User: What stands out at this site on the TonB C-terminal domain-containing protein from Aquabacterium sp.?
Target: MGSTAWLAGCASKKQEAASSTGATSTPSKPAADPGAVTGTVKPGGRVVLSAPSQSRNWKEVRLQAARRLVAANPDITYMGKPPDLLRAIPVLTFELNADGTIRRVEVMRYPSQDRETVNIAVESMRRAAPFGNVSHLPKPWRFNETFLFNNQHKFKPMTLDQL
Starting minibinder: DDDDDDEEEARRRRRRRRLLNFMWDALDELMRYNNPGARRRFFMQFIARLYELMNEAFADDDDDDDDYDYDMFEDIYRFMLRYVFQ

In silico complex, binder last:
């Protein structure tokens, strides 16, 4: 009466022979910069980012996240010097799962005007996720970003203004 | 009993959150001025108060570099310097 009742693997996962060893595109750039982000525009104008790199520390996580944020949202971000009069400066906290997906978003500080910029910032960061596996980093798994909005409701992450 | 350790850690987090809020309030105020002289005068008052709050928020004398909140405070401070004097 012993039966090695083994899962009836009827629903075998259609896993992934998916690594296309085929040369879909031959020249992959050497990955010299761990914070480098590339994006592809899909039909319909949506930007799809390259997979995130695994960061060695929280400073690298913040930097990669800020770069992904700009790359994912080219129409509503600006680069260069922030203007003399910033319109809104929401601050958000992003808690991560071990795999670098967003677990929770907290508003750490609401701006004094243009509170809809909070929603723009939240949606923008969700488009930039995930941020790479963080299971090797010290807890808590979270970081902040400050969004420097101009009068056109475009923003620059403060992390990129520190470079 | 673990309650004392948790309460002390919560108290440290509240002091550091107060420092962050103070720095963001200062940045928020700076962006209301369209006059460089007014921005510099406000910034000097901010510096005087910042020292007091930093001493309270980082009263433990351990490694500052291991505290990622310290990096955020430094980033905000450097941005304010650039904003006021550039």
């Amino acid at each position: 009466m012993g039966s090695t009742a083994w899962l009836a693997g009827c629903a075998s996962k259609k896993q992934e022979a998916a690594s296309s060893t085929g040369a879909t595109s031959t020249p992959s750039k050497p990955a010299a910069d761990p914070g480098a982000v590339t994006g592809t525009v899909k039909p319909g104008g949506r930007v799809v980012l390259s997979a995130p790199s695994q960061s060695r520390n929280w400073k690298e996580v913040r930097l990669q996240a800020a770069r992904r944020l700009v790359a994912a949202n080219p129409d509503i971000t600006y680069m260069g010097k922030p203007p003399d009069l910033l319109r809104a400066i929401p601050v958000l906290t992003f808690e991560l799962n071990a795999d670098g997906t967003i677990r929770r978003v907290e508003v750490m500080r609401y701006p004094s005007q243009d509170r809809e910029t909070v929603n723009i910032a939240v949606e923008s960061m969700r488009r930039a996720a995930p941020f790479g596996n963080v299971s090797h980093l010290p807890k808590p798994w979270r970081f902040n970003e400050t969004f420097l909005f101009n009068n056109q409701h475009k923003f620059k992450p403060m992390t990129l203004d520190q470079l | 009993d673990d309650d004392d350790d948790d309460e002390e850690e919560a108290r440290r987090r509240r002091r550091r959150r107060r420092l962050l809020n103070f720095m963001w309030d200062a940045l928020d105020e700076l962006m209301r001025y369209n006059n460089p002289g007014a921005r510099r005068r406000f910034f000097m008052q901010f510096i005087a108060r910042l020292y007091e709050l930093m001493n309270e928020a980082f009263a433990d004398d351990d490694d500052d570099d291991d505290d990622y909140d310290y990096d955020m405070f430094e980033d905000i401070y450097r941005f304010m310097l650039r904003y006021v004097f550039q």

Advisor: The target's R109, a strand arginine that pairs with binder D25 and D28 while binder W24 rests against it. All structures and outcomes here are model predictions, untested by experiment.

User: Is a binder mutant with R13→E, D75→N and Y83→S predicted to bind less or more avidly?

Advisor: Less avidly, so the start remains the parent sequence. In helix 3, D75 and Y83 originally hydrogen-bond to target Q162 and D84, while R13 in helix 1 has no steady partner. The mutant has no reliable pose, and no single substitution can be blamed.

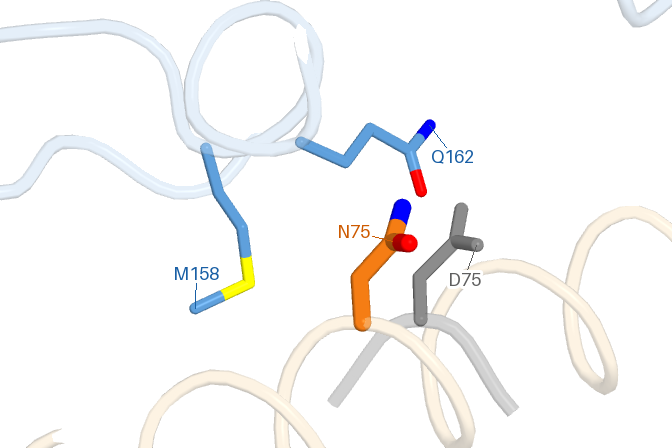
D75→N near target M158 and Q162, with the old side chain gray, the new one orange and target residues blue. These views use one predicted model apiece and draw its polar contacts as dashes; a bond that most other predictions lack is treated as absent in the text.

User: Where does R17→E land relative to the parent sequence?

Advisor: On par in the predictions, and it is not kept. Helix 1 loses a contact with target M108, apparently dispensable in this pose.

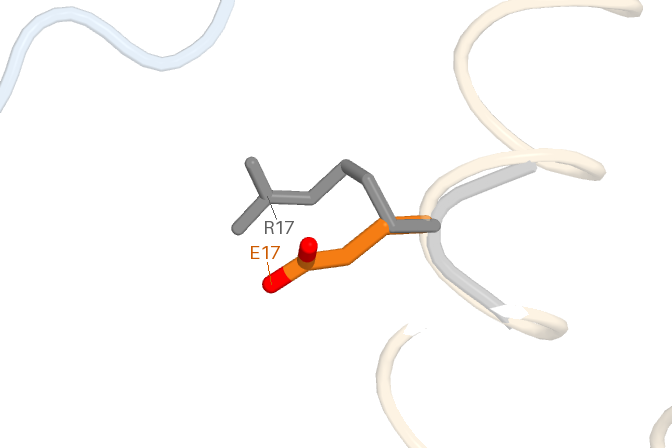
R17→E, with the old binder overlaid on the new pose and no target residue close enough to draw.

User: With M31→Q, M72→H and D75→G, would binding remain the same?

Advisor: No, it is predicted to increase, and all three carry forward. Residue 31 in helix 1 moves from target L86 and I89 to L85. In helix 3, H72 trades packing on target N144 for a hydrogen bond to T146, and G75 only grazes Q162. The pose shifts, pairing binder E9 and R13 with target R142 and E106, so the credit cannot be divided.

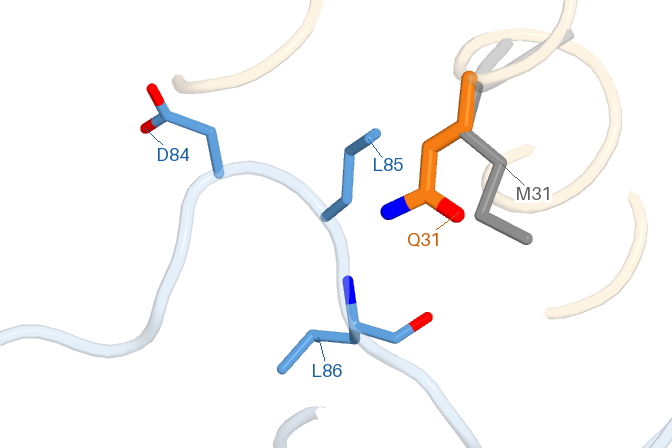
M31→Q near target D84, L85 and L86, with the old binder overlaid on the new pose.

User: What is the expected affinity change for N21→Q?

Advisor: A decrease, so N21 stays. Both amides lie against target R109 from helix 1, but the pose shifts, perhaps to accommodate the longer side chain.

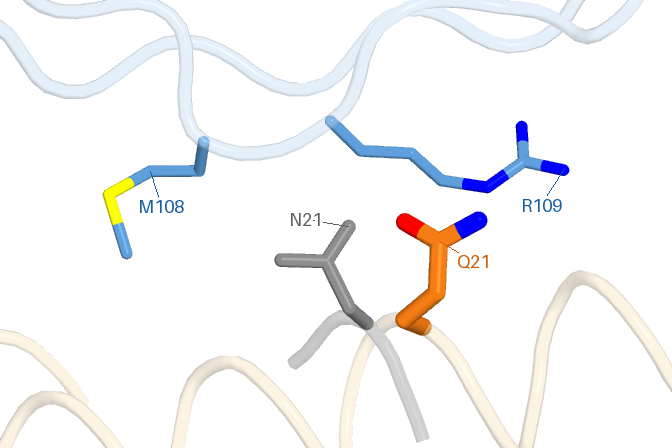
N21→Q beside target M108 and R109.

User: Could R13→K, I76→D and R82→M boost binding?

Advisor: No, they are expected to reduce it sharply, and are dropped. In the parent sequence, R13 pairs with target E106, I76 in helix 3 touches target M158, and R82 has no steady partner. The mutant's pose is uncertain. Aspartate may suit the greasy methionine poorly, but that substitution is not isolated.

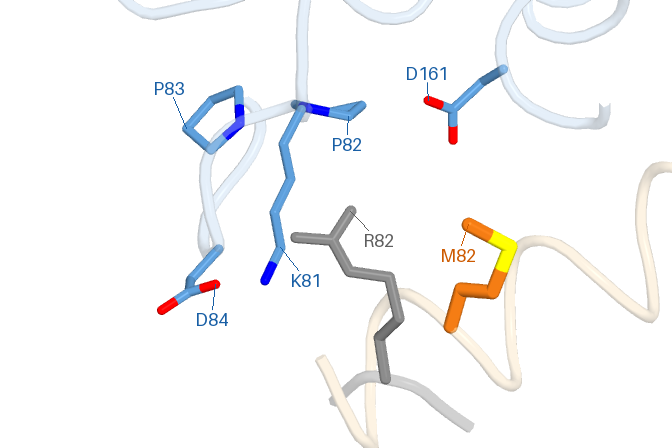
R82→M near target K81, P82, P83, D84 and D161.

User: Does Y83→K damage the interface?

Advisor: No, predicted binding holds, though Y83 is retained. Tyrosine packs on target D84 and hydrogen-bonds to its backbone; lysine bonds to the backbone of both P83 and D84. A hydrogen-bond donor may be enough here.

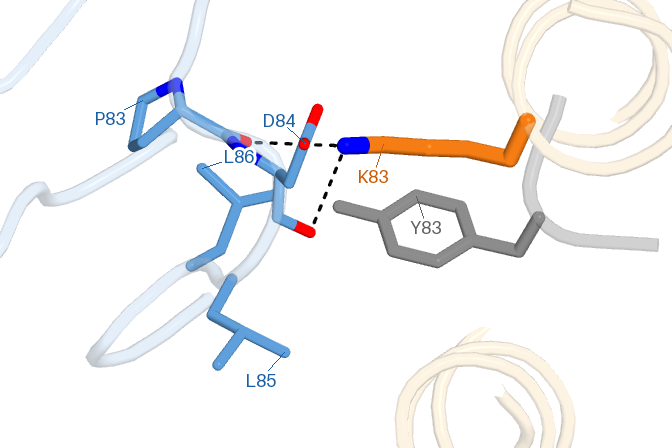
Y83→K beside target P83, D84, L85 and L86.

User: Is the Y68→N mutant predicted to bind less or more avidly?

Advisor: More avidly, and it becomes the parent sequence. This helix 3 tyrosine only leans on target R62. Asparagine hydrogen-bonds to R62 and the R142 backbone and nestles against W58 and F143. The smaller amide seems to fit more closely, and binder D69 and H72 gain bonds to target N144.

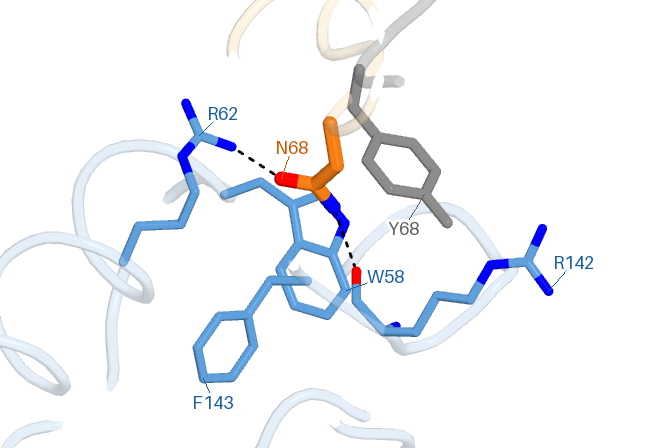
Y68→N among target W58, R62, R142 and F143.

User: Where does D66→N land?

Advisor: Above the parent sequence in the predictions, so it carries forward. This loop residue keeps its contact with target W58 and adds a hydrogen bond to the P140 backbone, although binder H72 lets go of target N144. An amide can donate to a backbone carbonyl where a carboxylate cannot, which probably explains the gain.

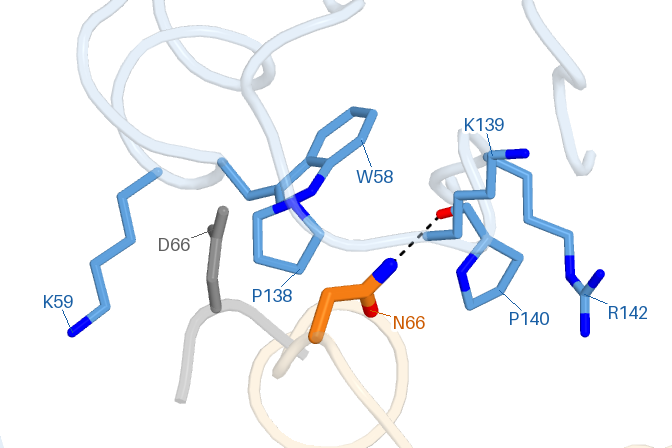
D66→N near target W58, K59, P138, K139, P140 and R142.

User: If N21→R were the only difference, would binding remain the same?

Advisor: No, it is predicted to fall steeply, so N21 stays. Asparagine now just brushes target M108 and R109, and arginine finds no steady partner. Binder R17 and N66 also lose bonds to the target backbone. Extra length may again be unwelcome, compounded by positive charge near R109.

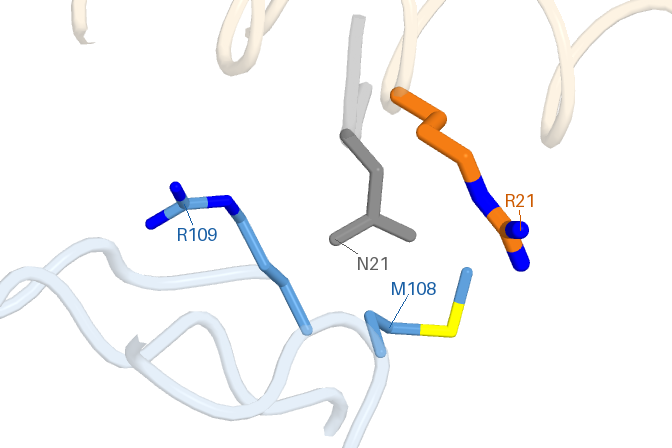
N21→R near target M108 and R109.

User: What is the expected affinity change for I76→L?

Advisor: A large decrease, so I76 stays. Both isomers touch target M158, so local contacts explain little. Binder W24, Q31 and N66 lose contacts elsewhere, suggesting that side-chain shape here helps seat the binder.

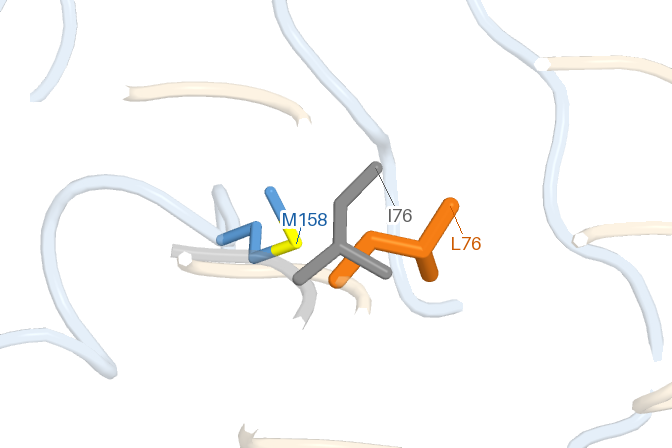
I76→L beside target M158.

User: Could R17→W boost binding?

Advisor: No, it is predicted to reduce binding greatly, and is dropped. By now R17 forms a salt bridge with target E106 and hydrogen-bonds to the V107 and M108 backbone, whereas tryptophan only skims M108. That network, absent from the earlier pose that tolerates glutamate, probably makes arginine valuable.

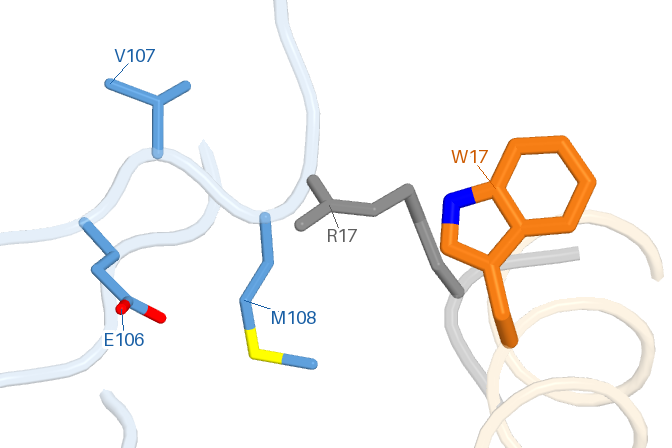
R17→W near target E106, V107 and M108.

User: Do D61→M, Y70→E and H72→F damage the interface?

Advisor: Yes, modelled binding suffers, and none is kept. Loop residue 61 has no steady target contact either way, and E70 in helix 3 barely reaches target S3 and W6. F72 packs on target V91 and N144 but cannot hydrogen-bond to T146, one possible cause.

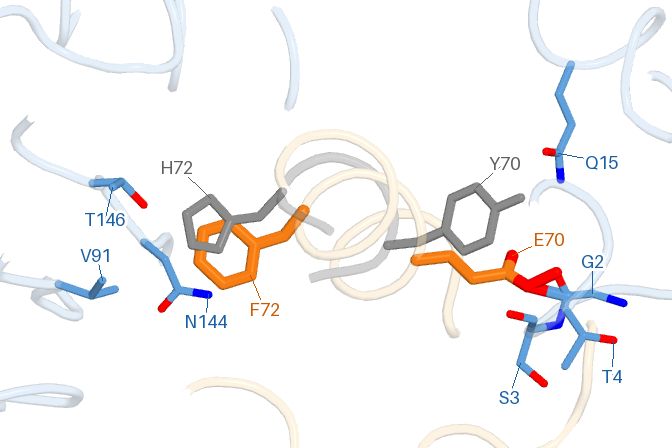
Y70→E and H72→F, with target G2, S3, T4, Q15, V91, N144 and T146.

User: Is a mutant with R13→F, R17→E and D61→S predicted to bind less or more avidly?

Advisor: Far less avidly, so the parent sequence stands. Both salt bridges to target E106 vanish, along with R17's backbone bonds. F13 still touches target M108, E17 hardly does, and S61 has no steady partner. Replacing two positive charges beside a glutamate plausibly costs most, though the substitutions come together.

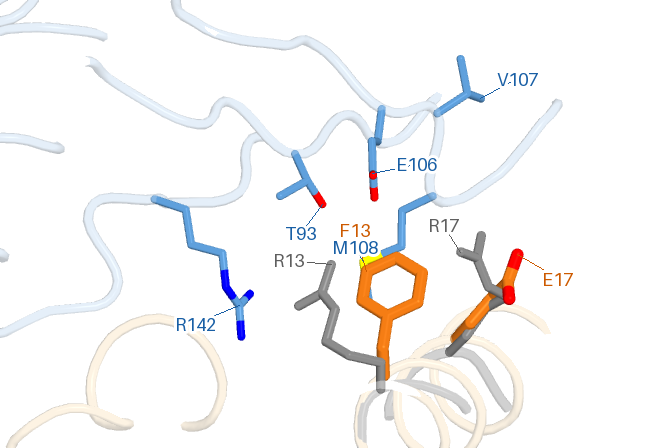
R13→F and R17→E near target T93, E106, V107, M108 and R142.

User: Where does F79→L land?

Advisor: Far below the parent sequence in the predictions, so F79 stays. From helix 3, its ring presses on target P82, L86, L148 and D161. Leucine makes only glancing contacts and seems too small for this largely nonpolar hollow.

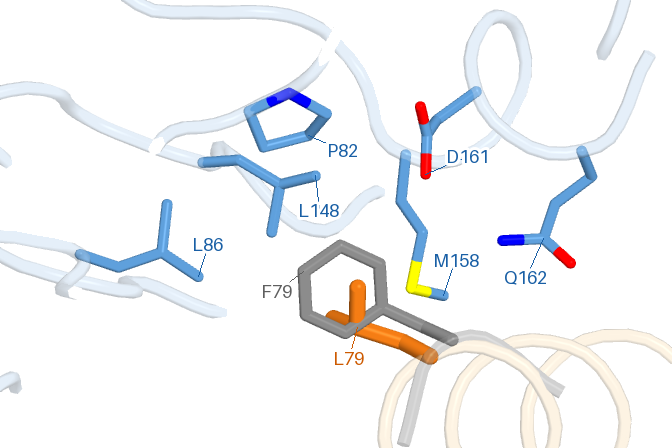
F79→L among target P82, L86, L148, M158, D161 and Q162.

User: With N66→L alone, would binding remain the same?

Advisor: No, it is predicted to drop sharply, so N66 stays. Leucine loses both the contact with target W58 and the bond to P140, and the pose shifts. Like aspartate, it has no side-chain donor, supporting a role for that bond.

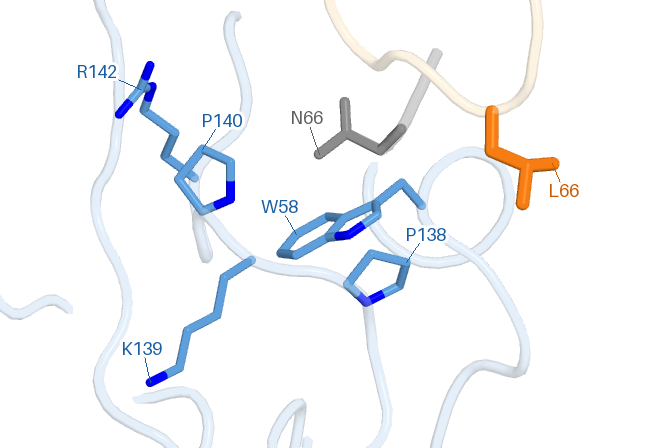
N66→L near target W58, P138, K139, P140 and R142.

User: What is the expected affinity change for W24→Y?

Advisor: An increase, and Y24 carries forward. Tryptophan in helix 1 rests on target I89, R109, T146 and M158. Tyrosine exchanges M158 for V91 and hydrogen-bonds to T146, while binder L20 and L27 gain packing. A smaller ring with a hydroxyl appears to suit this greasy patch with its polar edge.

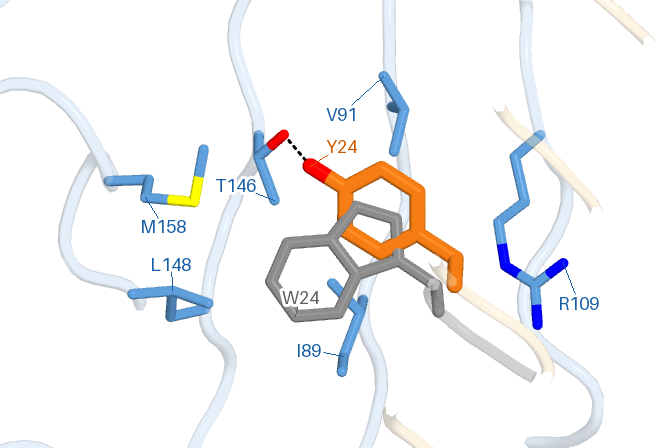
W24→Y among target I89, V91, R109, T146, L148 and M158.

User: Could R16→E, Q31→T and F85→E boost binding?

Advisor: No, they are expected to reduce it greatly, and are dropped. E16 in helix 1 gains a salt bridge to target R142 and a bond to N144, but T31 loses glutamine's bond to the target L86 backbone. Residue 85, in the binder's tail, has no steady contact either way. The pose shifts and binder N66 detaches, which may outweigh the gains.

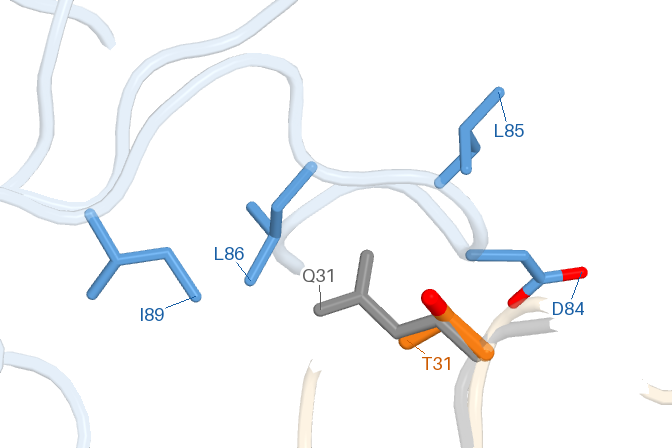
Q31→T near target D84, L85, L86 and I89.

User: Does F46→V damage the interface?

Advisor: Yes, computed binding suffers badly, so F46 stays. Neither residue steadily touches the target from helix 2, yet binder L20, N21 and Q31 lose contacts. The large ring may brace the binder's own fold.

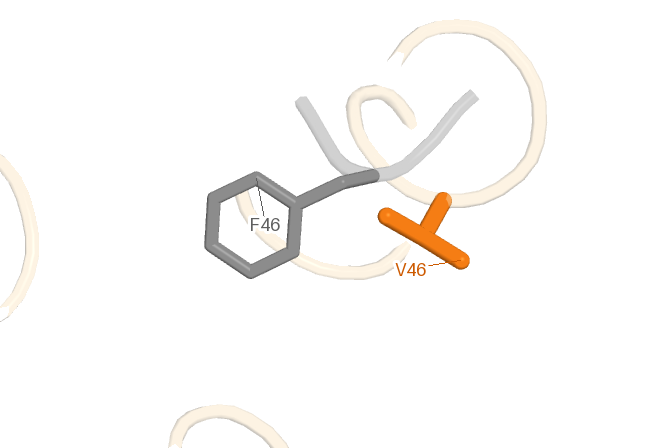
F46→V, with no target residue close enough to draw.

User: Which design comes out best, and what does this target want?

Advisor: The best combines W24→Y, M31→Q, D66→N, Y68→N, M72→H and D75→G. It is predicted to bind far better than the start, with a confidently modelled interface.
Final minibinder: DDDDDDEEEARRRRRRRRLLNFMYDALDELQRYNNPGARRRFFMQFIARLYELMNEAFADDDDDDNDNDYDHFEGIYRFMLRYVFQ

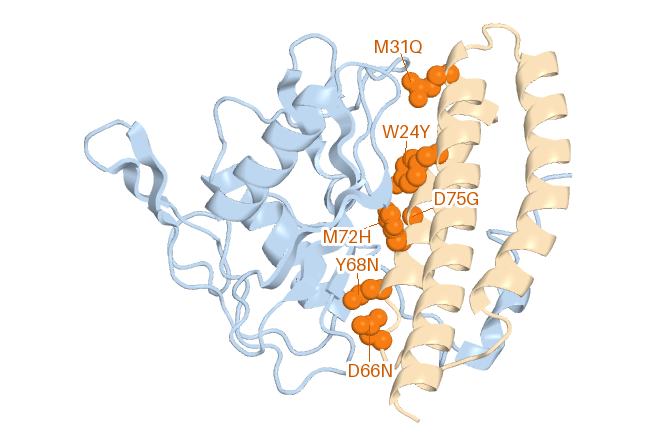
The final complex, with the target pale blue, the binder pale orange and side chains that differ from the start as orange spheres.

The predictions favor binder aromatics on the target's nonpolar patches: F79 against P82, L86 and L148, and Y24 against I89 and V91, bonding to T146. They favor compact amides at binder 66 and 68, near target W58 and the backbone of P140 and R142. Complementary charges accompany these, with binder R13 and R17 facing target E106, and binder D25 and D28 flanking target R109. Binder Q31 and H72 add hydrogen bonds, though neither is assessed alone, and position 83 accepts tyrosine or lysine.

The predictions disfavor longer side chains at binder 21, leucine at 66, 76 or 79, losing R17 once it engages the target, and shrinking F46, even though it lies outside the interface.